# Antibody substitutions at a helical face of a CHAD domain protein

The surface covered by this antibody Fv was a helical face of a CHAD domain-containing protein from Herbaspirillum, made up of charged, polar and aliphatic side chains. The target sequence may represent a single domain of that protein.

Target sequence: MERRRALLDSLVALKGAHEQATVVLSGIMIDAVRASKGSGAVPQVKAMRAYRKAIKTLKIQCLQVEMVLAELDKPGLPE

Starting Fv: VH: EVQLVESGGGLVQPGGSLRLSCEASEIPSTDSLDNWVRQAPGKGLEWVSIILAAGYTSYADSVKGRFTISRDNSKNTMYLQMNSLRAEDTAVYYCARALIQIGFIFWGQGTLVTVSS VL: QSVLTQPPSVSAAPGQKVTISCSGSSSKLVYLEFSWYQQLPGTAPKLLIYDNDKRPSGIPDRFSGSKSGTSATLGITGLQTGDEADYYCGTFDDDTIESVFGGGTKLTVL

A model of the two together, with the target as the first chain:
């Protein structure tokens, strides 16, 4: 069904956005752990800005999944 | 290269209605933000409306309740239904595709809407 | 809606440098990215700068962007007569899913 393919595509996009945000956060965590052991500089402000930008994309993809789910939930016969 | 072509502009009286179309050469991706942006003669750019790939819509305050953006994916075409038109709606209307992390990268050539008695 | 303020016009001679400012009063702008657009006479706008300071492919490095707080600046060096155009800043608000443009700046190359 075309609507169910749209759901799959939107979930794939959401998962991709989540993975990107996770990669950015993991880099920040690695730097923070090293700094706490005296082995490097603290995470940079620009790294948190990159994480915030990744969250913007994730937020928009979440909204898009919500819209697809709402369309599937409209009164009528599921197909 | 995404290409966007507007149509449907023309002369209309105040209080009238008009529907603009924007045909795209490619379907939107999940990163695509498809928009209408207008420019009154001799004036600057004014954002009008957006539709996301999944159908979420938003509008500038100046057009809320009067304009409706929509899309027909089977025709790769988005629309702007304009009702209760006013003289201040006179402008060239551009369709534009933005990308979430970039901005308005693809623009059509514009279609002129004139609202006059 | 947010308001982005630009000077109405700027001018300079060929080969010189100009800057065009874009500022707004909303504190949200600290967290938003600015883009810049060039509109040559009789044409549709074209993206010059995105993400505050990045150039898309095909935009020469004489065009630059920067951001400080709630303000952004477009810089143009080595001015050419073909740079005469209107220039607009813009932002996208991912909370409201809205865009806004500045009022525009006319660049005259004398």
């Amino acid at each position: 069904m075309e609507r169910r393919r749209a759901l799959l595509d939107s979930l794939v996009a959401l998962k991709g956005a989540h993975e990107q945000a996770t990669v950015v956060l993991s880099g920040i965590m690695i730097d923070a752990v090293r700094a706490s052991k005296g082995s490097g500089a603290v995470p940079q402000v620009k790294a948190m800005r990159a994480y915030r930008k990744a969250i913007k994309t994730l937020k928009i993809q979440c909204l898009q999944v919500e819209m697809v789910l709402a369309e599937l939930d409209k009164p009528g016969l599921p197909e | 290269e995404v290409q966007l072509v507007e149509s449907g502009g023309g002369l209309v009286q105040p209080g009238g209605s008009l529907r603009l179309s924007c045909e795209a050469s490619e379907i939107p991706s999940t990163d695509s933000l498809d928009n209408w942006v207008r420019q009154a003669p001799g004036k600057g750019l004014e954002w009008v409306s957006i539709i996301l790939a999944a159908g979420y819509t938003s509008y500038a305050d100046s057009v809320k309740g009067r304009f409706t953006i929509s899309r027909d994916n089977s025709k790769n075409t988005m629309y702007l239904q304009m009702n209760s038109l006013r003289a201040e709606d006179t402008a060239v209307y551009y369709c534009a595709r933005a990308l979430i992390q970039i901005g308005f990268i693809f623009w059509g050539q514009g279609t002129l809407v004139t609202v006059s008695s | 809606q947010s308001v982005l303020t630009q000077p109405p016009s700027v001018s300079a001679a060929p080969g010189q440098k100009v800057t065009i400012s874009c500022s707004g009063s909303s504190s949200k702008l600290v967290y938003l990215e600015f883009s810049w657009y060039q509109q040559l006479p009789g044409t549709a706008p074209k993206l010059l700068i995105y993400d505050n300071d990045k150039r898309p492919s095909g935009i020469p490095d004489r065009f630059s962007g920067s951001k400080s707080g709630t303000s952004a600046t477009l810089g143009i060096t080595g001015l050419q007569t073909g740079d005469e155009a209107d220039y607009y800043c813009g932002t996208f608000d991912d909370d409201t899913i809205e865009s806004v443009f500045g009022g525009g700046t006319k660049l005259t190359v004398l």

Every structure and every statement about binding here came from computation, with no experimental measurement. Antibody residues carry H: for the heavy chain or L: for the light chain, and target residues have no prefix. Numbering runs sequentially along each chain and follows no antibody scheme. Each variant was built on, and compared with, the best design so far, called the baseline.

1. With L:E33K and L:D51Y, predicted binding was weaker than for the starting design. The substitutions replaced acidic side chains in CDR-L1 and CDR-L2 with a lysine and an aromatic ring. Neither design could be placed reliably on the target, so contacts offered no explanation, and the start remained the baseline.

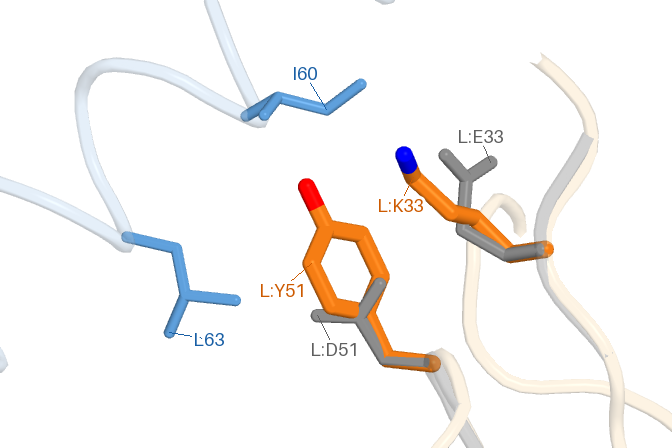
L:E33K and L:D51Y near target Ile60 and Leu63, with the old binder laid onto the new pose, old side chains in gray, new ones in orange and target residues in blue. Here and below, any dashes link polar atoms that lie close in one sampled model; some don't hold up in repeat predictions, and the text doesn't count them.

2. L:K54E outperformed the start in silico and became the baseline. The Fv now took up a defined position, although L:Glu54 in CDR-L2 made no consistent target contact. Exchanging a positive charge for a negative one may have suited a surface rich in lysine and arginine.

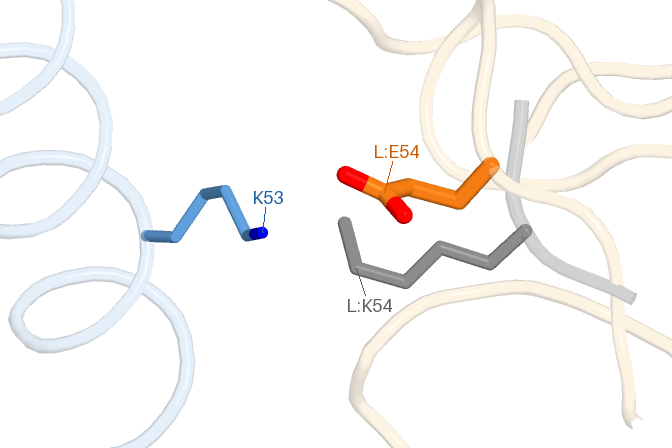
L:K54E with target Lys53.

3. L:L32F with L:D51R was expected to reduce affinity greatly. L:Leu32 had only grazed Lys56, whereas L:Asp51 had rested against Lys53 and formed a salt bridge with it. The variant had no reliable placement. An arginine beside Lys53 could have been repelled, but the bulkier phenylalanine may also have interfered.

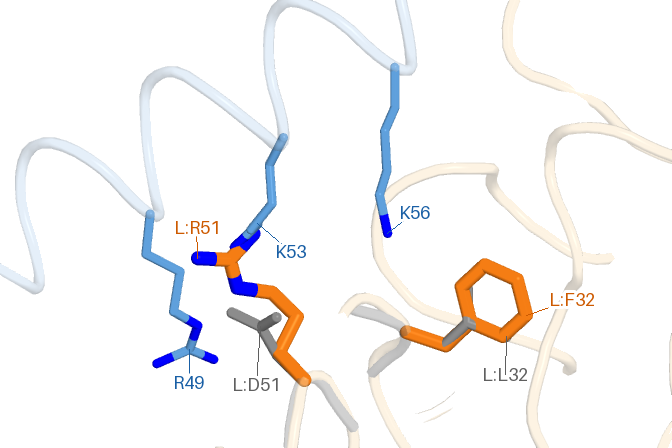
L:D51R and L:L32F laid onto the earlier design's pose, with target Arg49, Lys53 and Lys56.

4. H:A54M and L:I97M made predicted binding stronger, and both were carried forward. In CDR-H2, H:Met54 kept the alanine's packing and backbone hydrogen bond with Gln64 while also reaching Ser10 and Val68. In CDR-L3, L:Met97 retained the isoleucine's contact with Leu63 and added Ile60. Long, flexible methionines plausibly covered more nonpolar surface, though neither was tested alone.

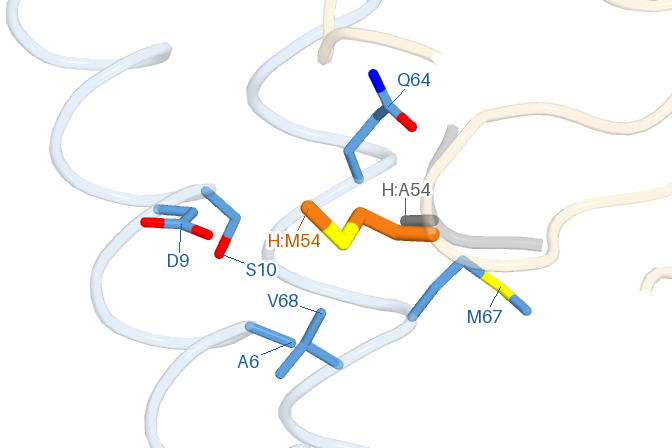
H:A54M among target Ser10, Gln64, Met67 and Val68.

5. The pair H:D31F and L:F92L underperformed the baseline in silico by a wide margin. H:Asp31 had hydrogen-bonded to Gln61, and L:Phe92 had lain against Lys56. Phenylalanine lacks aspartate's hydrogen-bonding oxygens, and leucine offers a lysine less flat surface than a ring does. Either change could explain why the modelled complex became uncertain.

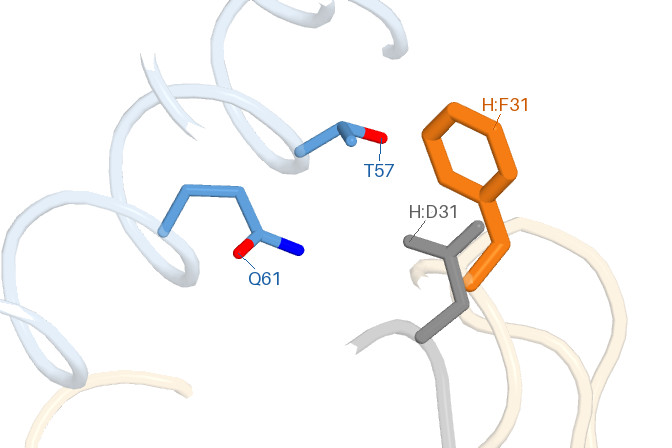
H:D31F beside target Thr57 and Gln61.

6. L:Y31R alone was expected to reduce affinity and was set aside. The backbone hydrogen bond from this CDR-L1 position to Arg52 survived. Elsewhere, L:Asp53 gained a salt bridge with Arg49, while L:Glu33 stopped packing against Lys53. These mixed changes did not clearly account for the result.

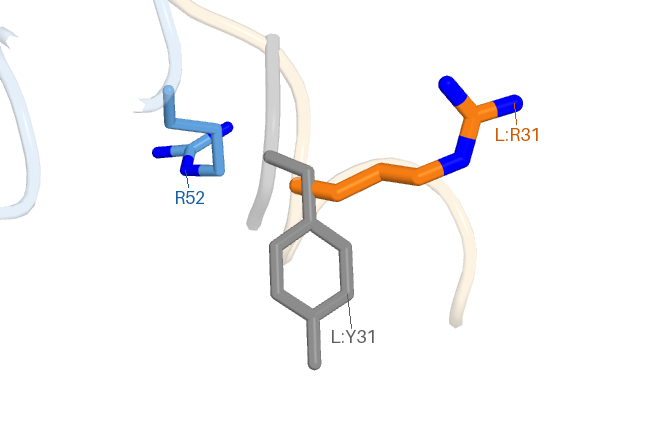
L:Y31R with target Arg52.

7. Predicted binding was weaker with H:A53L, H:I105P and L:D51W together. L:Trp51 exchanged the aspartate's salt bridge to Lys53 for packing against Arg49, Lys53 and Lys56. H:Leu53 only brushed Gln64, losing the alanine's backbone hydrogen bond, and position H:105 had no persistent contact before or after. H:Met54 gained Asp9, H:Gln101 gained Lys56 and L:Asp53 paired with Arg49. However, hydrogen bonds disappeared from H:Thr30 to Gln64, H:Asp31 to Gln61 and H:Gln101 to the Lys53 backbone. Those heavy-chain losses may have outweighed the gains.

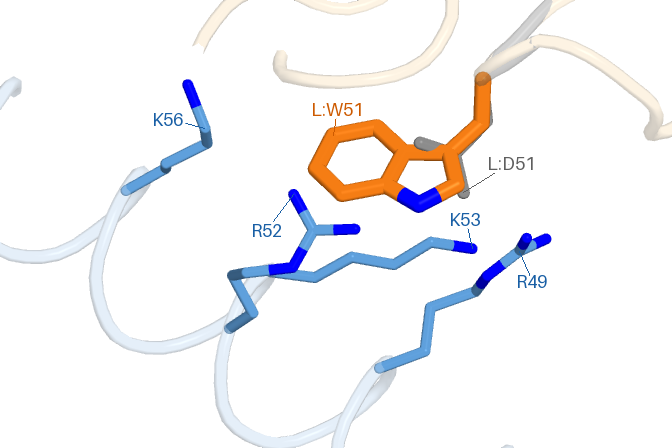
L:D51W with target Arg49, Arg52, Lys53 and Lys56, the old binder laid onto the new pose.

8. Combining L:E33K and L:D94W made predicted binding much weaker. L:Glu33 had formed salt bridges with Arg52 and Lys56 and touched Lys53. L:Asp94 had lain against Lys56 and Lys59, pairing its charge with the latter. No dependable arrangement remained, perhaps because this basic patch lost its acidic partners and now faced a lysine.

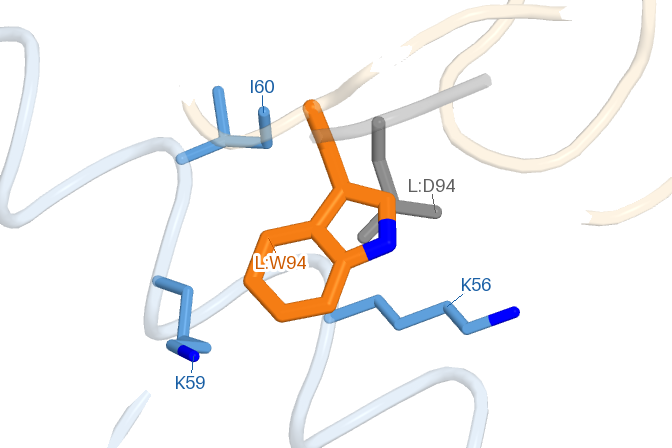
L:D94W near target Lys56, Lys59 and Ile60.

9. L:E33S by itself was expected to reduce affinity sharply. Serine is short and neutral, so it could not reproduce the glutamate's salt bridges to Arg52 and Lys56, and the Fv no longer settled into a clear position. This isolated substitution suggested that the carboxylate at L:33 was an important anchor.

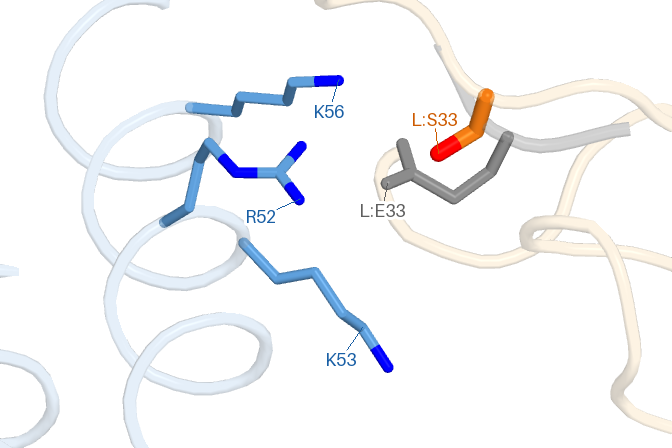
L:E33S with target Arg52, Lys53 and Lys56.

10. A variant carrying H:Y56R, H:I100D and L:D94P underperformed severely in silico. H:Tyr56 had covered Leu63 and Met67, while H:Ile100 in CDR-H3 had sat against Thr57 and Ile60. Charged replacements probably suited these largely nonpolar sites poorly, and proline removed the L:Asp94 charge that paired with Lys59. The new complex was too uncertain to read, and the effects could not be separated.

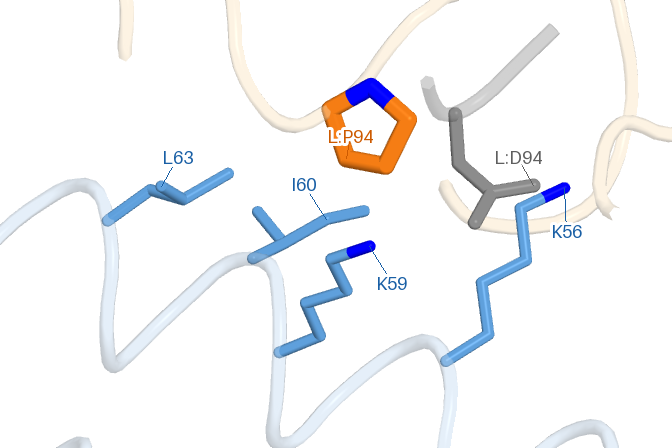
L:D94P with target Lys56, Lys59, Ile60 and Leu63.

11. With H:T30D and H:L52M, predicted binding was far weaker. H:Thr30 in CDR-H1 had touched Ala13 and made backbone hydrogen bonds to Gln61 and Gln64, and H:Leu52 had also leaned on Gln64. The variant lacked a trustworthy placement. A charge in such close quarters might have displaced the loop backbone, although the methionine could also have contributed.

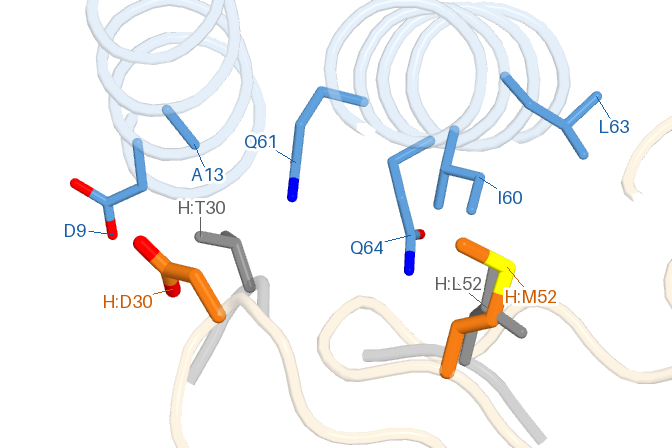
H:T30D and H:L52M near target Asp9, Ala13, Gln61 and Gln64.

12. H:T30R, again with H:L52M, was expected to reduce affinity greatly. The same contacts with Ala13, Gln61 and Gln64 were at stake, and again no clear binding position emerged. Since opposite charges fared alike, H:30 may have needed a small neutral residue. The shared methionine was an equally possible cause.

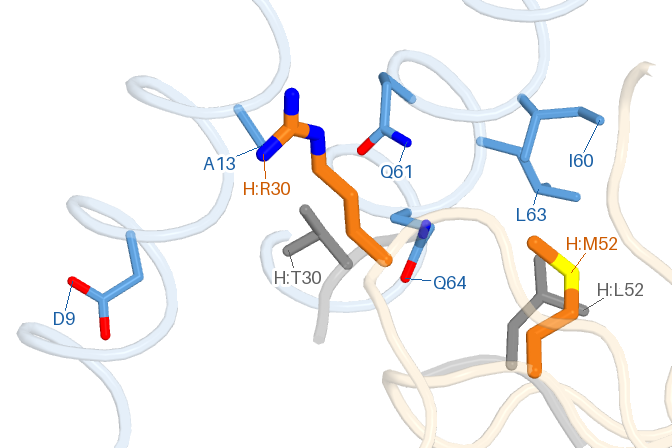
H:T30R and H:L52M near target Asp9, Ala13, Gln61 and Gln64.

13. L:D95G underperformed the baseline in silico. L:Asp95 in CDR-L3 had formed a salt bridge with Lys59, which the glycine scarcely reached. Loss of that charge pair was the simplest explanation, though glycine may also have loosened the loop.

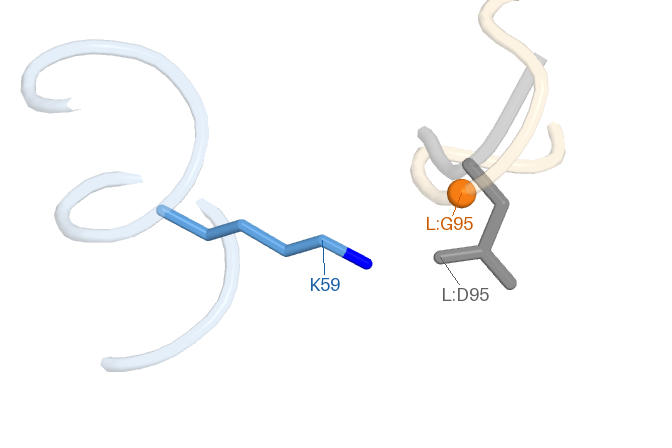
L:D95G beside target Lys59.

14. Together, H:L52Y, L:D94E and L:D95N gave much weaker predicted binding. The leucine against Gln64 became a larger aromatic residue, and of the aspartates paired with Lys59, one was lengthened and the other neutralized. New contacts could not be assigned with confidence, so crowding near Gln64 and poorer pairing with Lys59 both remained possible.

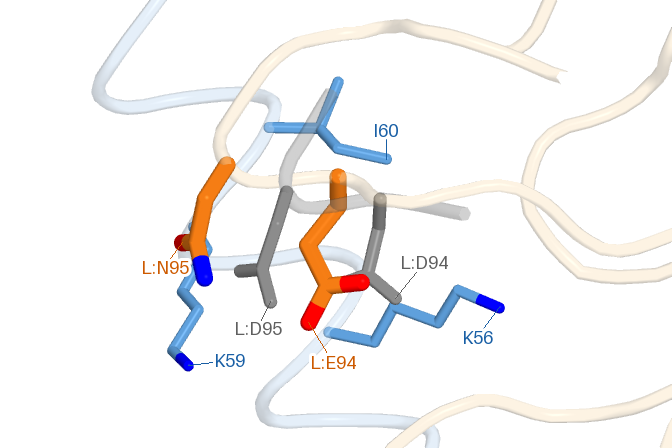
L:D94E and L:D95N with target Lys56, Lys59 and Ile60.

15. H:L52V plus L:D94N underperformed heavily in silico. Valine shortened the side chain that had met Gln64, while asparagine kept roughly the aspartate's shape without its charge for Lys59. The Fv lost its defined placement. This was consistent with a need for aspartate at L:94, leucine at H:52, or both.

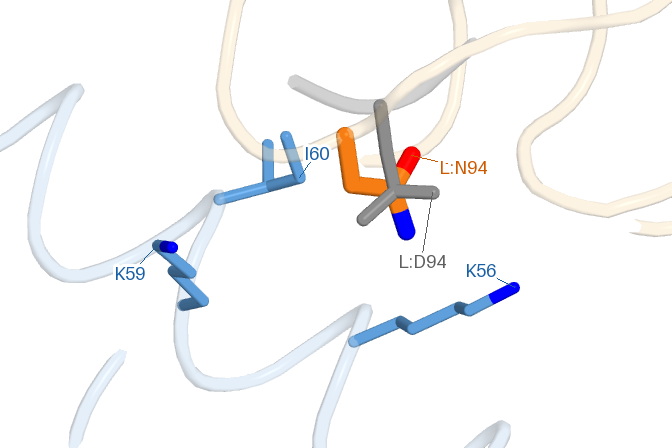
L:D94N with target Lys56, Lys59 and Ile60.

16. H:S29T, H:A53L and L:D51W were together expected to enhance affinity, and all entered the baseline. L:Trp51 gave up the salt bridge to Lys53 but lay across Arg49, Arg52 and Lys53, with a backbone hydrogen bond to Arg49. A broad indole ring can pack well along such long basic side chains. L:Asp53 and L:Glu54 gained salt bridges to Arg49 and H:Ile100 reached Lys56, while L:Tyr31 lost its hydrogen bond to Arg52 and L:Glu33 its packing with Lys53. H:Leu53 kept the backbone bond to Gln64, and neither residue at H:29 made a lasting contact. Variant 7 differed only in having H:I105P in place of H:S29T, suggesting that the proline had hurt, the threonine helped, or both.

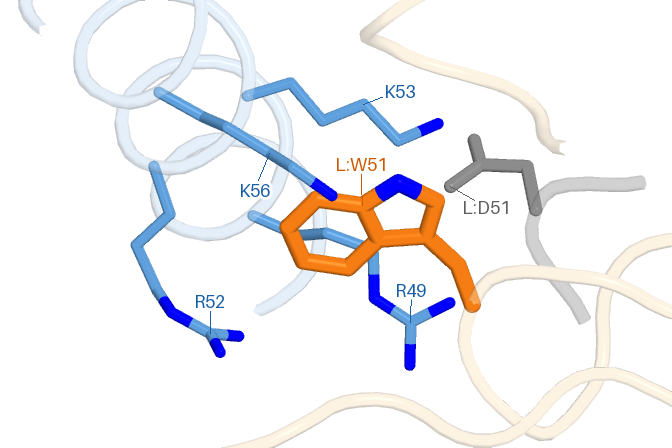
L:D51W with target Arg49, Arg52, Lys53 and Lys56.

17. Predicted binding was stronger with H:G103P and L:Y31R, and both were kept. Neither position contacted the target consistently before or after, and H:Asp31 lost its hydrogen bond to Gln61, so contacts did not explain the gain. Proline may have stiffened CDR-H3. L:Y31R had underperformed alone in variant 6, but its surroundings had since changed, so neither substitution could take sole credit.

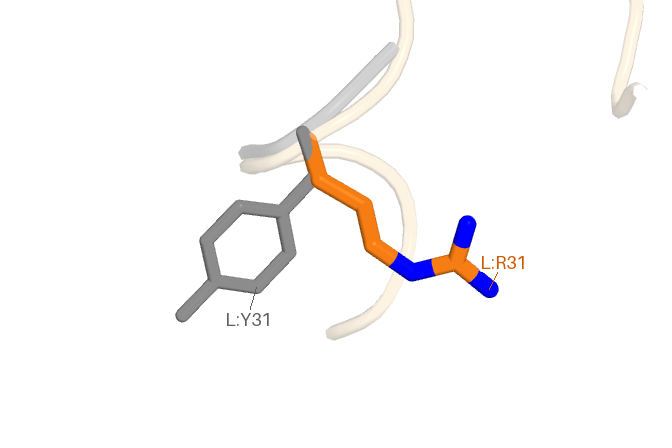
L:Y31R, with no target residue close enough to be drawn.

18. H:L53I, L:E54S and L:D94E underperformed in silico by a large margin and were discarded. At H:53, leucine and isoleucine alike only skimmed Gln64. L:Ser54 lost the glutamate's salt bridges to Arg49 and Lys53. The longer L:Glu94 left Lys59 to pair with Lys56 and pack against it and Ile60. Lys56 in turn gained contact with L:Trp51 but lost H:Ile100 and L:Phe92. Both the missing charge and this rearrangement may have mattered.

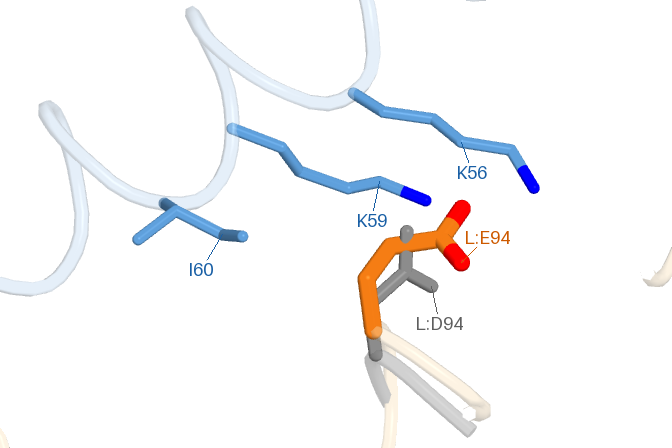
L:D94E with target Lys56, Lys59 and Ile60.

The best design overall was variant 17, carrying H:S29T, H:A53L, H:A54M, H:G103P, L:Y31R, L:D51W, L:K54E and L:I97M. Its predicted binding was far stronger than that of the start, although confidence in the modelled interface was only moderate.

Final Fv: VH: EVQLVESGGGLVQPGGSLRLSCEASEIPTTDSLDNWVRQAPGKGLEWVSIILLMGYTSYADSVKGRFTISRDNSKNTMYLQMNSLRAEDTAVYYCARALIQIPFIFWGQGTLVTVSS VL: QSVLTQPPSVSAAPGQKVTISCSGSSSKLVRLEFSWYQQLPGTAPKLLIYWNDERPSGIPDRFSGSKSGTSATLGITGLQTGDEADYYCGTFDDDTMESVFGGGTKLTVL

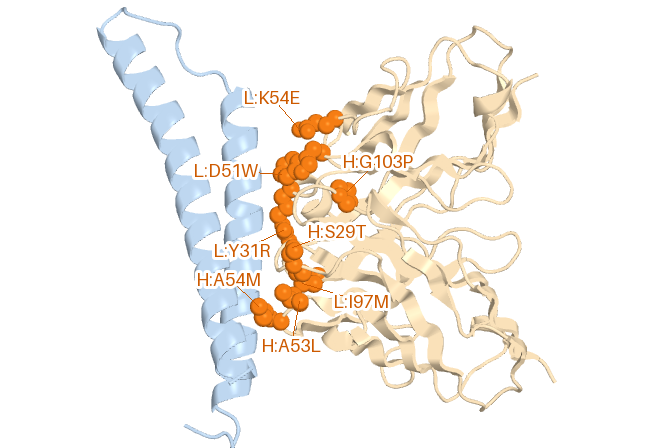
The whole final complex, with the target in pale blue, the binder in pale orange and side chains that differ from the start as orange spheres.

The predictions favored an acidic light chain facing the target's basic stretch. L:Glu33 paired with Arg52, L:Asp53 with Arg49, L:Glu54 with Arg49 and Lys53, and L:Asp94 and L:Asp95 with Lys59. Single substitutions supported the acids at L:33, L:54 and L:95 most directly. Aromatic rings accompanied these charges, with L:Trp51 across Arg49, Arg52 and Lys53, and L:Phe92 against Lys56.

Further along the face, the predictions favored sizeable hydrophobic or aromatic side chains: H:Ile100 and L:Met97 around Ile60, H:Tyr56 over Leu63 and Met67, H:Leu52 against Gln64, and H:Met54 reaching Val68. Hydrogen bonds completed the interface, from the backbone of H:Thr30 to Gln61 and Gln64, from that of H:Met54 to Gln64, and from H:Gln101 to Thr57 and the Lys53 backbone.

The predictions argued against removing or reversing the acids at L:33, L:54 and L:95. They also disfavored charges at H:30, H:56 and H:100, arginine at L:51, and every tested replacement of H:Leu52 or L:Asp94, even glutamate for the latter, although these warnings rested on combined substitutions.